The binder, an antibody Fv, covered a patch of the Acetobacter translation initiation inhibitor YjgF where a helical stretch lay beside strands. Phenylalanines, methionines and a tryptophan offered nonpolar surface there, among charged side chains and exposed backbone.

Target sequence: MKDKTLTRNARSAASRPHVVQTMGGFVLEGLYAPQFRGMELADQCRAAFEEAVPLLEAHDLTLRDVSRIVCHIADADEFPASFPVFRQFFSTTSPGMTMMWLKNAPSSVPKIMIDLIINVPQDEELEAGAGF

Starting binder: VH: EVQLVQSGAEVKKPGSSVKVSCKASGYIFTNFYISWVRQAPGQGLEWMGVIYPEYGNTNYAQKFQGRVTITADESTSTAYMELSSLRSEDTAVYYCARLDLLQIPALDYWGQGTLVTVSS VL: NFMLTQPHSVSESPGKTVTISCTRSSGSKGKLVVQWYQQRPGSAPTTVIYENDFRPSGVPDRFSGSIDSSSNSASLTISGLKTEDEADYYCQSTDFRNFVMVFGGGTKLTVL

Structure prediction before any mutation:
Amino acid sequence: MKDKTLTRNARSAASRPHVVQTMGGFVLEGLYAPQFRGMELADQCRAAFEEAVPLLEAHDLTLRDVSRIVCHIADADEFPASFPVFRQFFSTTSPGMTMMWLKNAPSSVPKIMIDLIINVPQDEELEAGAGF
Amino acid sequence: EVQLVQSGAEVKKPGSSVKVSCKASGYIFTNFYISWVRQAPGQGLEWMGVIYPEYGNTNYAQKFQGRVTITADESTSTAYMELSSLRSEDTAVYYCARLDLLQIPALDYWGQGTLVTVSS
Amino acid sequence: NFMLTQPHSVSESPGKTVTISCTRSSGSKGKLVVQWYQQRPGSAPTTVIYENDFRPSGVPDRFSGSIDSSSNSASLTISGLKTEDEADYYCQSTDFRNFVMVFGGGTKLTVL
């Protein structure tokens, strides 16, 4: 199994979404719909991506820079309705999509939470920074 | 252009195993799931399992659990399906297919199929 | 997991309209999202409808899809039938609770 050091779980709805700089780029962690209560999953997904835009812009990034979408899904039954939303925001790119299902999630958490991984294109053949 | 090219036809004896390869090109291999689907002569499509190459995690149809192993080699952009303890009813065309969950959430590109014949 | 049931065969004359049904077994809870694949003899399947009613680029607009949530079913409708539409058609849906993909039994369409 390949180690994906950027697959941090943003399970807490109290955490504010934020951009973290990584060795190979950036991660926007902890996206969710700020007013998720009472919303269907697809609407929460749309609101989360709408929240992402200004956060990415503050770092001179856009959704077109996203290389992978990590979804933490609390409502698997509603999840298929979100596919048009993903197509809306990523129609011109082909990011990877990782699905993580949260079993027995309480209603106090969003139905979907998202991390966006941005890998800055660069060649890592030399493996610099392999430790101390 | 996206392509999935499978290994050639195989003739196997009952009780043996078969391993079919599926080489992908024209896209980022680790960004998409790969499903394996088989079709016995004159029969419908039967889903066998799926792999997510980025993490190597798999899920299998209950019917094949314990007999099927799906793997992926990221360095060669190749997925593999191995079916063990072969029986005559395992005679089928075996397909790999790419699952795009983002743009067209369907099996959007299919390999050409690999005929596996199981006979004494 | 659920099952998807299709009629074994349907037939209709060129220029007419045919509808192929796909019914999900009772007791299923998730939203119904269905894909449709066309398979011509000797070929791998190709997608003609995804997410109930969307067409991939290159699929003629005479192919359309719909769902009826009250009957837990989906339909593929092909209008203006052409002889090249003669093929096997499969519906498919995914149970995301355990990531299991399910195919219907398939429908042979004959264009007479």
């Amino acid at each position: 199994m390949k180690d994906k050091t950027l697959t941090r779980n943003a399970r807490s709805a109290a955490s504010r979404p934020h951009v973290v700089q990584t060795m190979g780029g950036f991660v926007l962690e902890g996206l969710y719909a700020p007013q998720f209560r009472g919303m269907e999953l697809a609407d929460q997904c749309r609101a989360a991506f709408e929240e992402a835009v200004p956060l990415l812009e503050a770092h001179d990034l856009t959704l077109r820079d996203v290389s992978r979408i990590v979804c933490h899904i609390a409502d698997a039954d509603e999840f298929p309705a979100s596919f048009p939303v993903f197509r809306q925001f990523f129609s011109t790119t082909s990011p990877g999509m990782t699905m993580m299902w949260l079993k027995n999630a309480p209603s106090s958490v969003p139905k979907i939470m998202i991390d966006l991984i941005i890998n800055v294109p660069q060649d890592e053949e030399l493996e610099a920074g392999a430790g101390f | 252009e996206v392509q999935l090219v499978q290994s050639g036809a195989e003739v196997k004896k009952p009780g043996s195993s078969v391993k079919v390869s599926c080489k992908a090109s024209g896209y980022i291999f680790t960004n998409f799931y790969i499903s394996w689907v088989r079709q016995a002569p004159g029969q419908g499509l039967e889903w066998m399992g799926v792999i997510y190459p980025e993490y190597g995690n798999t899920n299998y149809a209950q019917k094949f659990q314990g007999r099927v192993t799906i793997t992926a080699d990221e360095s060669t952009s190749t997925a593999y399906m191995e079916l063990s303890s072969l029986r005559s009813e395992d005679t089928a065309v075996y397909y790999c297919a790419r699952l795009d969950l983002l743009q067209i959430p369907a099996l959007d590109y299919w390999g050409q199929g690999t005929l596996v014949t199981v006979s004494s | 997991n659920f099952m998807l049931t299709q009629p074994h065969s349907v037939s209709e004359s060129p220029g007419k309209t045919v509808t192929i049904s796909c019914t999900r077994s009772s007791g299923s809870k998730g939203k119904l999202v269905v894909q449709w694949y066309q398979q011509r003899p000797g070929s791998a399947p190709t997608t003609v409808i995804y997410e109930n009613d969307f067409r991939p680029s290159g699929v003629p607009d005479r192919f359309s899809g719909s769902i009826d949530s009250s009957s837990n079913s989906a339909s593929l409708t092909i209008s203006g039938l052409k002889t090249e539409d003669e093929a096997d058609y499969y519906c498919q849906s995914t149970d995301f609770r355990n990531f299991v993909m399910v195919f219907g039994g398939g429908t042979k369409l004959t264009v007479l």

All structures and binding outcomes described here came from computation, and none was measured. Binder residues carry HC for the heavy chain or LC for the light chain, numbered sequentially along each; unprefixed residues belong to the target. Each mutant was compared with the parent, meaning the best design up to that point.

There was reason to expect that HC L101->W with LC R97->N left binding about unchanged. In the third HC loop, leucine had rested against F83, M97 and M99; tryptophan kept F83 and M99. The LC asparagine replaced a salt bridge to D77 with a hydrogen bond and gave up A76, while LC F96 lost M99. These rearrangements appeared tolerable, but the parent was kept.

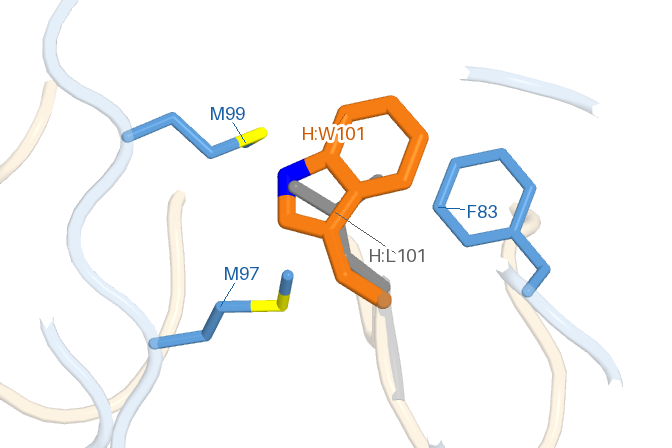
HC L101->W is shown beside F83, M97 and M99, with the old side chain gray, the new one orange and target residues blue. Only one of the repeated predictions is pictured each time, with dashes for its possible hydrogen bonds; only those that persist from model to model count as bonds in the text.

The binder was changed by HC N31->Y, HC Y55->W and HC Q103->W, and what followed was a severe predicted impairment. In the parent, HC N31 hydrogen-bonded to R68 and the S94 backbone, HC Y55 lay against T98, and HC Q103 bonded to the backbone of F90 and T93. The mutant could not be placed reliably on the target. Added bulk and lost hydrogen bonds were plausible causes, though no single mutation could be blamed.

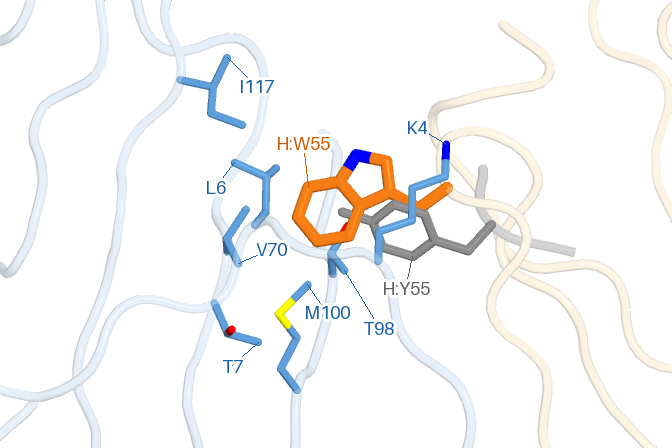
HC Y55->W is shown with nearby target residues, including K4, T98 and M100.

HC L101->I, placed in the parent, seemed inconsequential for predicted binding. Isoleucine met F83, M97 and M99 just as leucine had, suggesting that this nonpolar patch cared little about where the side chain branched. Leucine stayed.

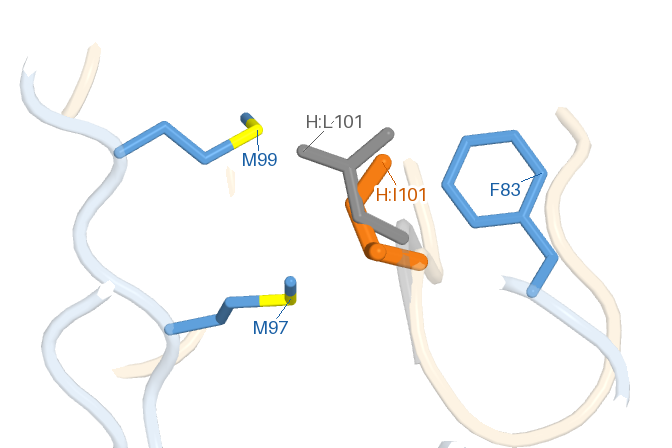
HC L101->I is shown against F83, M97 and M99.

Binding was assessed for HC Y55->D with LC K31->S, and this mutant was predicted to bind more strongly than the parent. In the second HC loop, aspartate gave up tyrosine's contact with T98 and only grazed K2, while HC Y52 gained packing against M97. The LC serine kept lysine's hydrogen bond to D77, understandably, since it joined backbone to backbone. The contacts did not reveal which mutation helped, and both were carried forward.

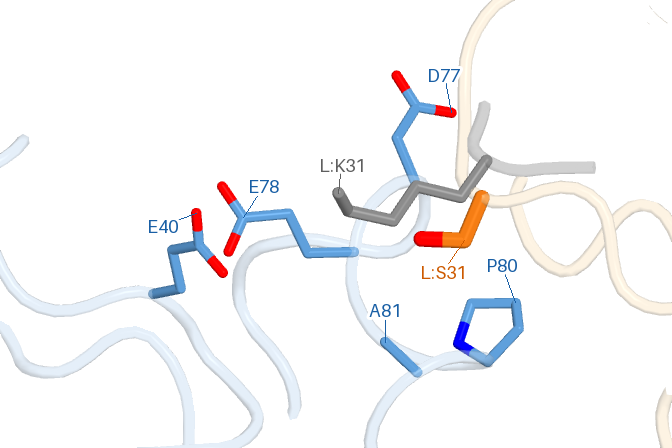
LC K31->S is shown near D77, E78, P80 and A81.

For HC L102->F, the computed verdict was a large loss. Leucine had nestled among I69, F86, P95 and M97, and phenylalanine kept all but I69. The site may have been poorly shaped for a broad, rigid ring: a hydrophobic pocket does not necessarily reward a larger hydrophobic residue. The mutation was dropped.

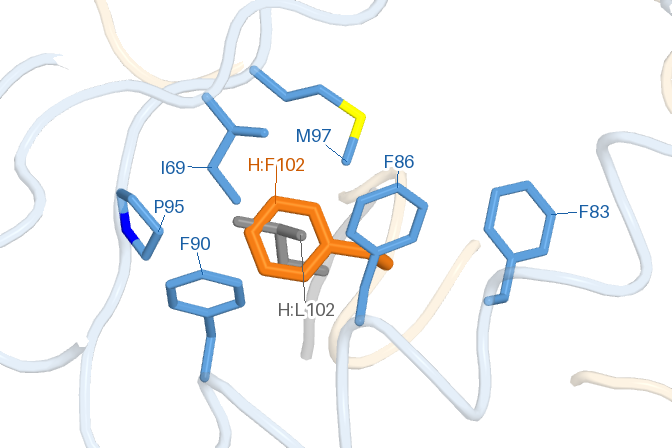
HC L102->F is shown among I69, F86, P95 and M97.

HC Y52->D, LC S31->P and LC V33->L together were expected to make binding neither stronger nor weaker. Aspartate lost tyrosine's hydrogen bonds to R68 and the M97 backbone, and proline, which has no backbone NH, lost the bond to D77. Leucine kept P80 and also reached F83. Meanwhile R68 lost its bond to HC N31 but gained a salt bridge to HC E54. Gains may have offset losses, and the parent stood.

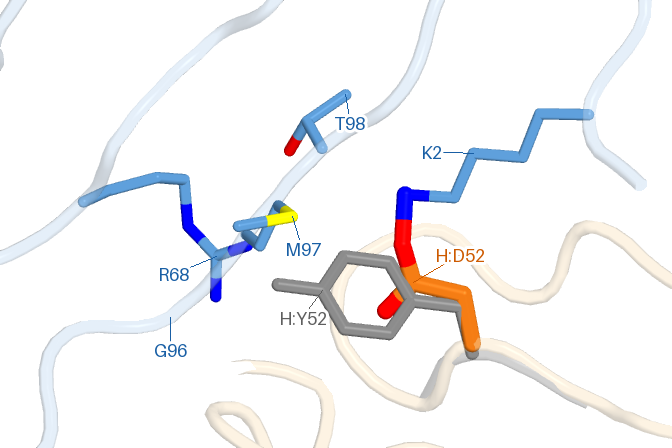
HC Y52->D is shown near R68, M97 and T98.

Changing the binder by HC E54->N, HC N57->Q and HC Q103->F impaired modelled binding. The new asparagine only brushed R68, against which glutamate had packed, and HC Q57 lost the contact with K2. Phenylalanine still touched S91, but its ring could not reproduce glutamine's hydrogen bonds to the F90 and T93 backbone. That was a reasonable suspect, although the mutations were not separated. None was kept.

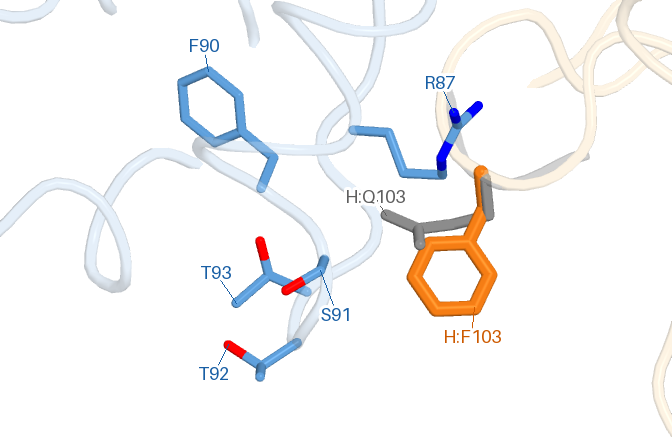
HC Q103->F is shown beside F90, S91 and T93.

It seemed that HC N31->I, LC S31->K and LC R97->I, placed together in the parent, were unfavorable to predicted binding. The HC isoleucine lost the hydrogen bonds to R68 and S94. The LC isoleucine exchanged the D77 salt bridge for contact with W101, while lysine preserved the backbone bond to D77. The whole binder also shifted: HC T30 and HC Y52 let go of R68, and HC Y33 and HC Y52 found new backbone partners. These apparently did not compensate, and the parent remained.

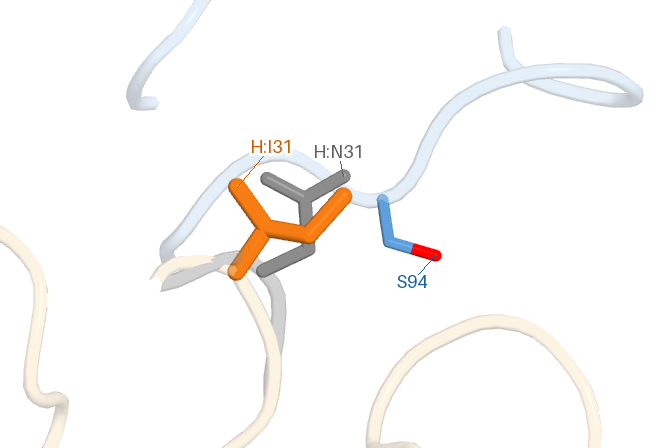
HC N31->I is shown near S94, with the old binder laid onto the new pose.

When LC F54->L was assessed, the mutant was computed to bind more strongly than the parent. Phenylalanine, in the second LC loop, had leaned on R87, whereas leucine scarcely reached it; LC R97 also lost touch with A76. The contacts did not explain the gain, but it belonged to this lone mutation, which entered the parent.

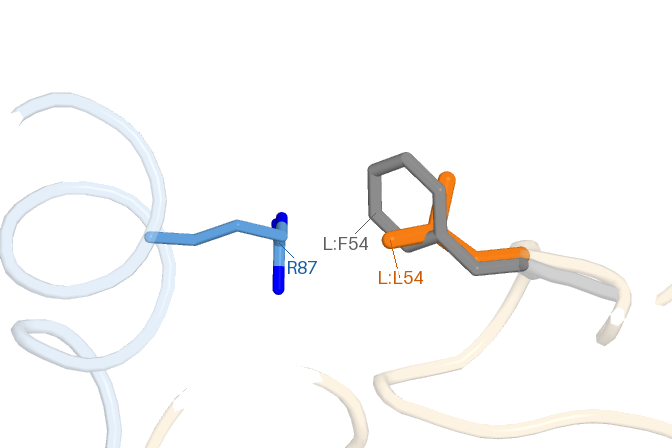
LC F54->L is shown beside R87.

The predicted verdict on LC R97->K was a loss. Arginine, in the third LC loop, had formed a salt bridge with D77, while lysine lay against A76 instead. Positive charge alone was apparently insufficient. A direct polar contact with D77 may have mattered more, which would also fit the tolerated asparagine seen earlier. Arginine was retained.

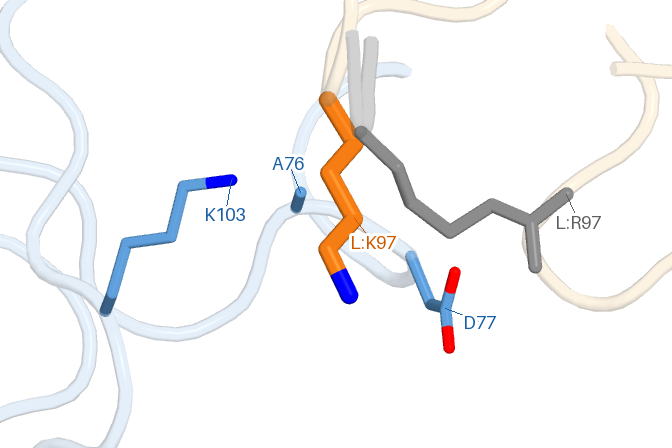
LC R97->K is shown with A76, D77 and K103.

There was reason to expect that HC Y52->N made binding stronger. Tyrosine had bonded to R68 and the M97 backbone and rested on T98; the smaller asparagine hydrogen-bonded to T98 instead. Some packing was lost elsewhere, but HC Y33 gained a bond to the M99 backbone, and the HC Q103 backbone gained one to R87. A compact, neutral polar residue may have let the loops settle differently. This mutant became the parent.

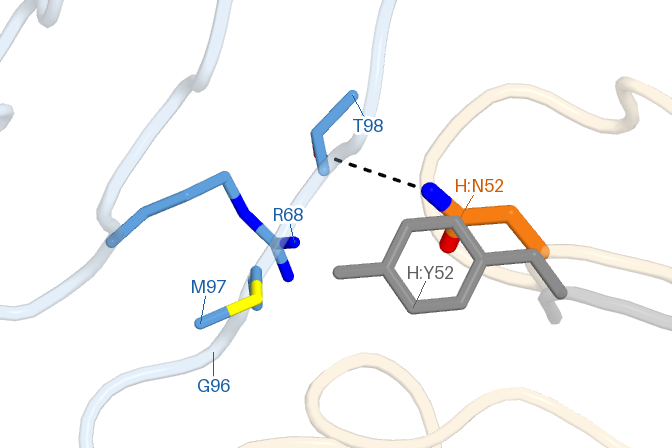
HC Y52->N is shown with R68, G96, M97 and T98.

The binder was changed by HC E54->G, LC F96->K and LC R97->W, and predicted binding fell sharply. In the parent, HC E54 touched R68, LC R97 paired with D77, and LC F96 sat among F79, P80, F83 and M99. No dependable arrangement emerged for the mutant, which was discarded. Putting a charge into that nonpolar cluster was probably costly, although the other mutations could have contributed.

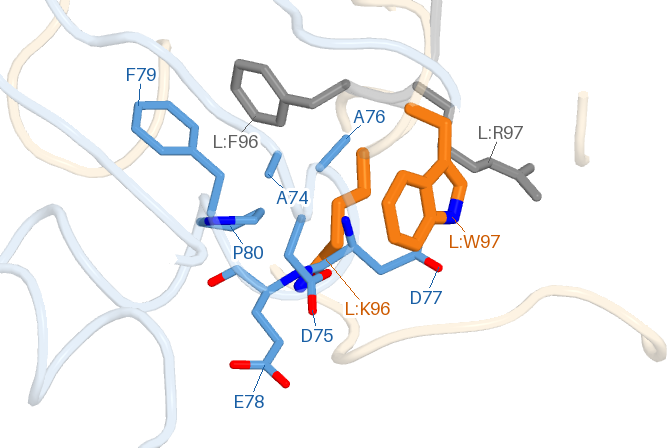
LC F96->K and LC R97->W are shown near A76, D77, F79 and P80, with the mutant laid onto the parent's pose.

HC E54->Y seemed to make little difference to computed binding. Tyrosine lay against R68 as glutamate had, suggesting that this contact did not require a negative charge. The parent was unchanged.

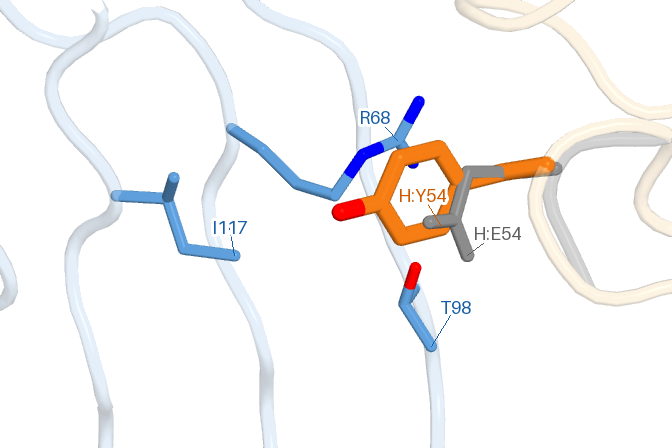
HC E54->Y is shown with R68, T98 and I117.

Binding was assessed for HC E54->Y, HC L102->I and LC S31->K together, and the mutant was predicted to bind more strongly than the parent. Tyrosine kept R68 and now also bonded to the D3 backbone. Isoleucine met F90 in place of leucine's F86 and P95, and lysine added contact with A81 to the D77 backbone bond. HC Q103 traded its bonds to R87 and F90 for bonds to S91 and S94. Since tyrosine alone had been neutral, the gain presumably needed at least one of its companions. All were kept.

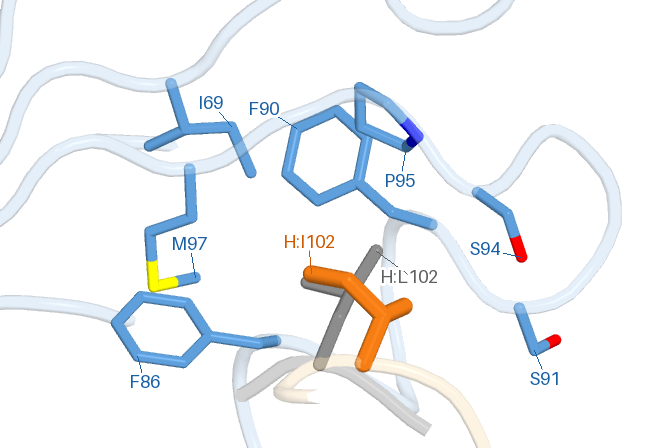
HC L102->I is shown among F86, F90, S91 and P95.

This mutant was the best design overall, with a confidently modelled interface and far better predicted binding than the start. It carried HC Y52->N, HC E54->Y, HC Y55->D, HC L102->I and LC F54->L, with LC K31 restored.

Final binder: VH: EVQLVQSGAEVKKPGSSVKVSCKASGYIFTNFYISWVRQAPGQGLEWMGVINPYDGNTNYAQKFQGRVTITADESTSTAYMELSSLRSEDTAVYYCARLDLIQIPALDYWGQGTLVTVSS VL: NFMLTQPHSVSESPGKTVTISCTRSSGSKGKLVVQWYQQRPGSAPTTVIYENDLRPSGVPDRFSGSIDSSSNSASLTISGLKTEDEADYYCQSTDFRNFVMVFGGGTKLTVL

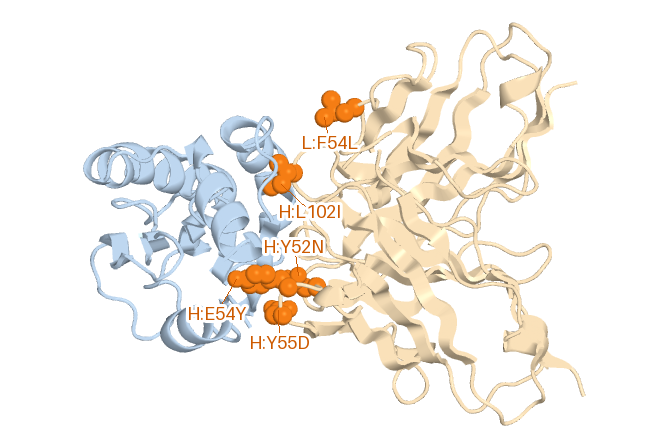
The whole final complex is shown with the target pale blue, the binder pale orange and side chains that differ from the start as orange spheres.

Taken together, the predictions favored a nonpolar center surrounded by polar contacts. HC L101, LC F96 and LC F99 covered the surface around F83, M99 and W101. HC position 101 accepted several hydrophobic shapes, whereas HC position 102 suited leucine or isoleucine. Around them, the favored designs kept hydrogen-bonding amides at HC positions 31 and 103, though these were only varied alongside other mutations. Single mutations supported asparagine over tyrosine at HC position 52, leucine over phenylalanine at LC position 54, and arginine over lysine at LC position 97, even though the final model lacked the D77 salt bridge. The predictions argued most strongly against phenylalanine at HC position 102, several bulkier aromatics introduced together at the polar edge, and the combination that put lysine in place of LC F96.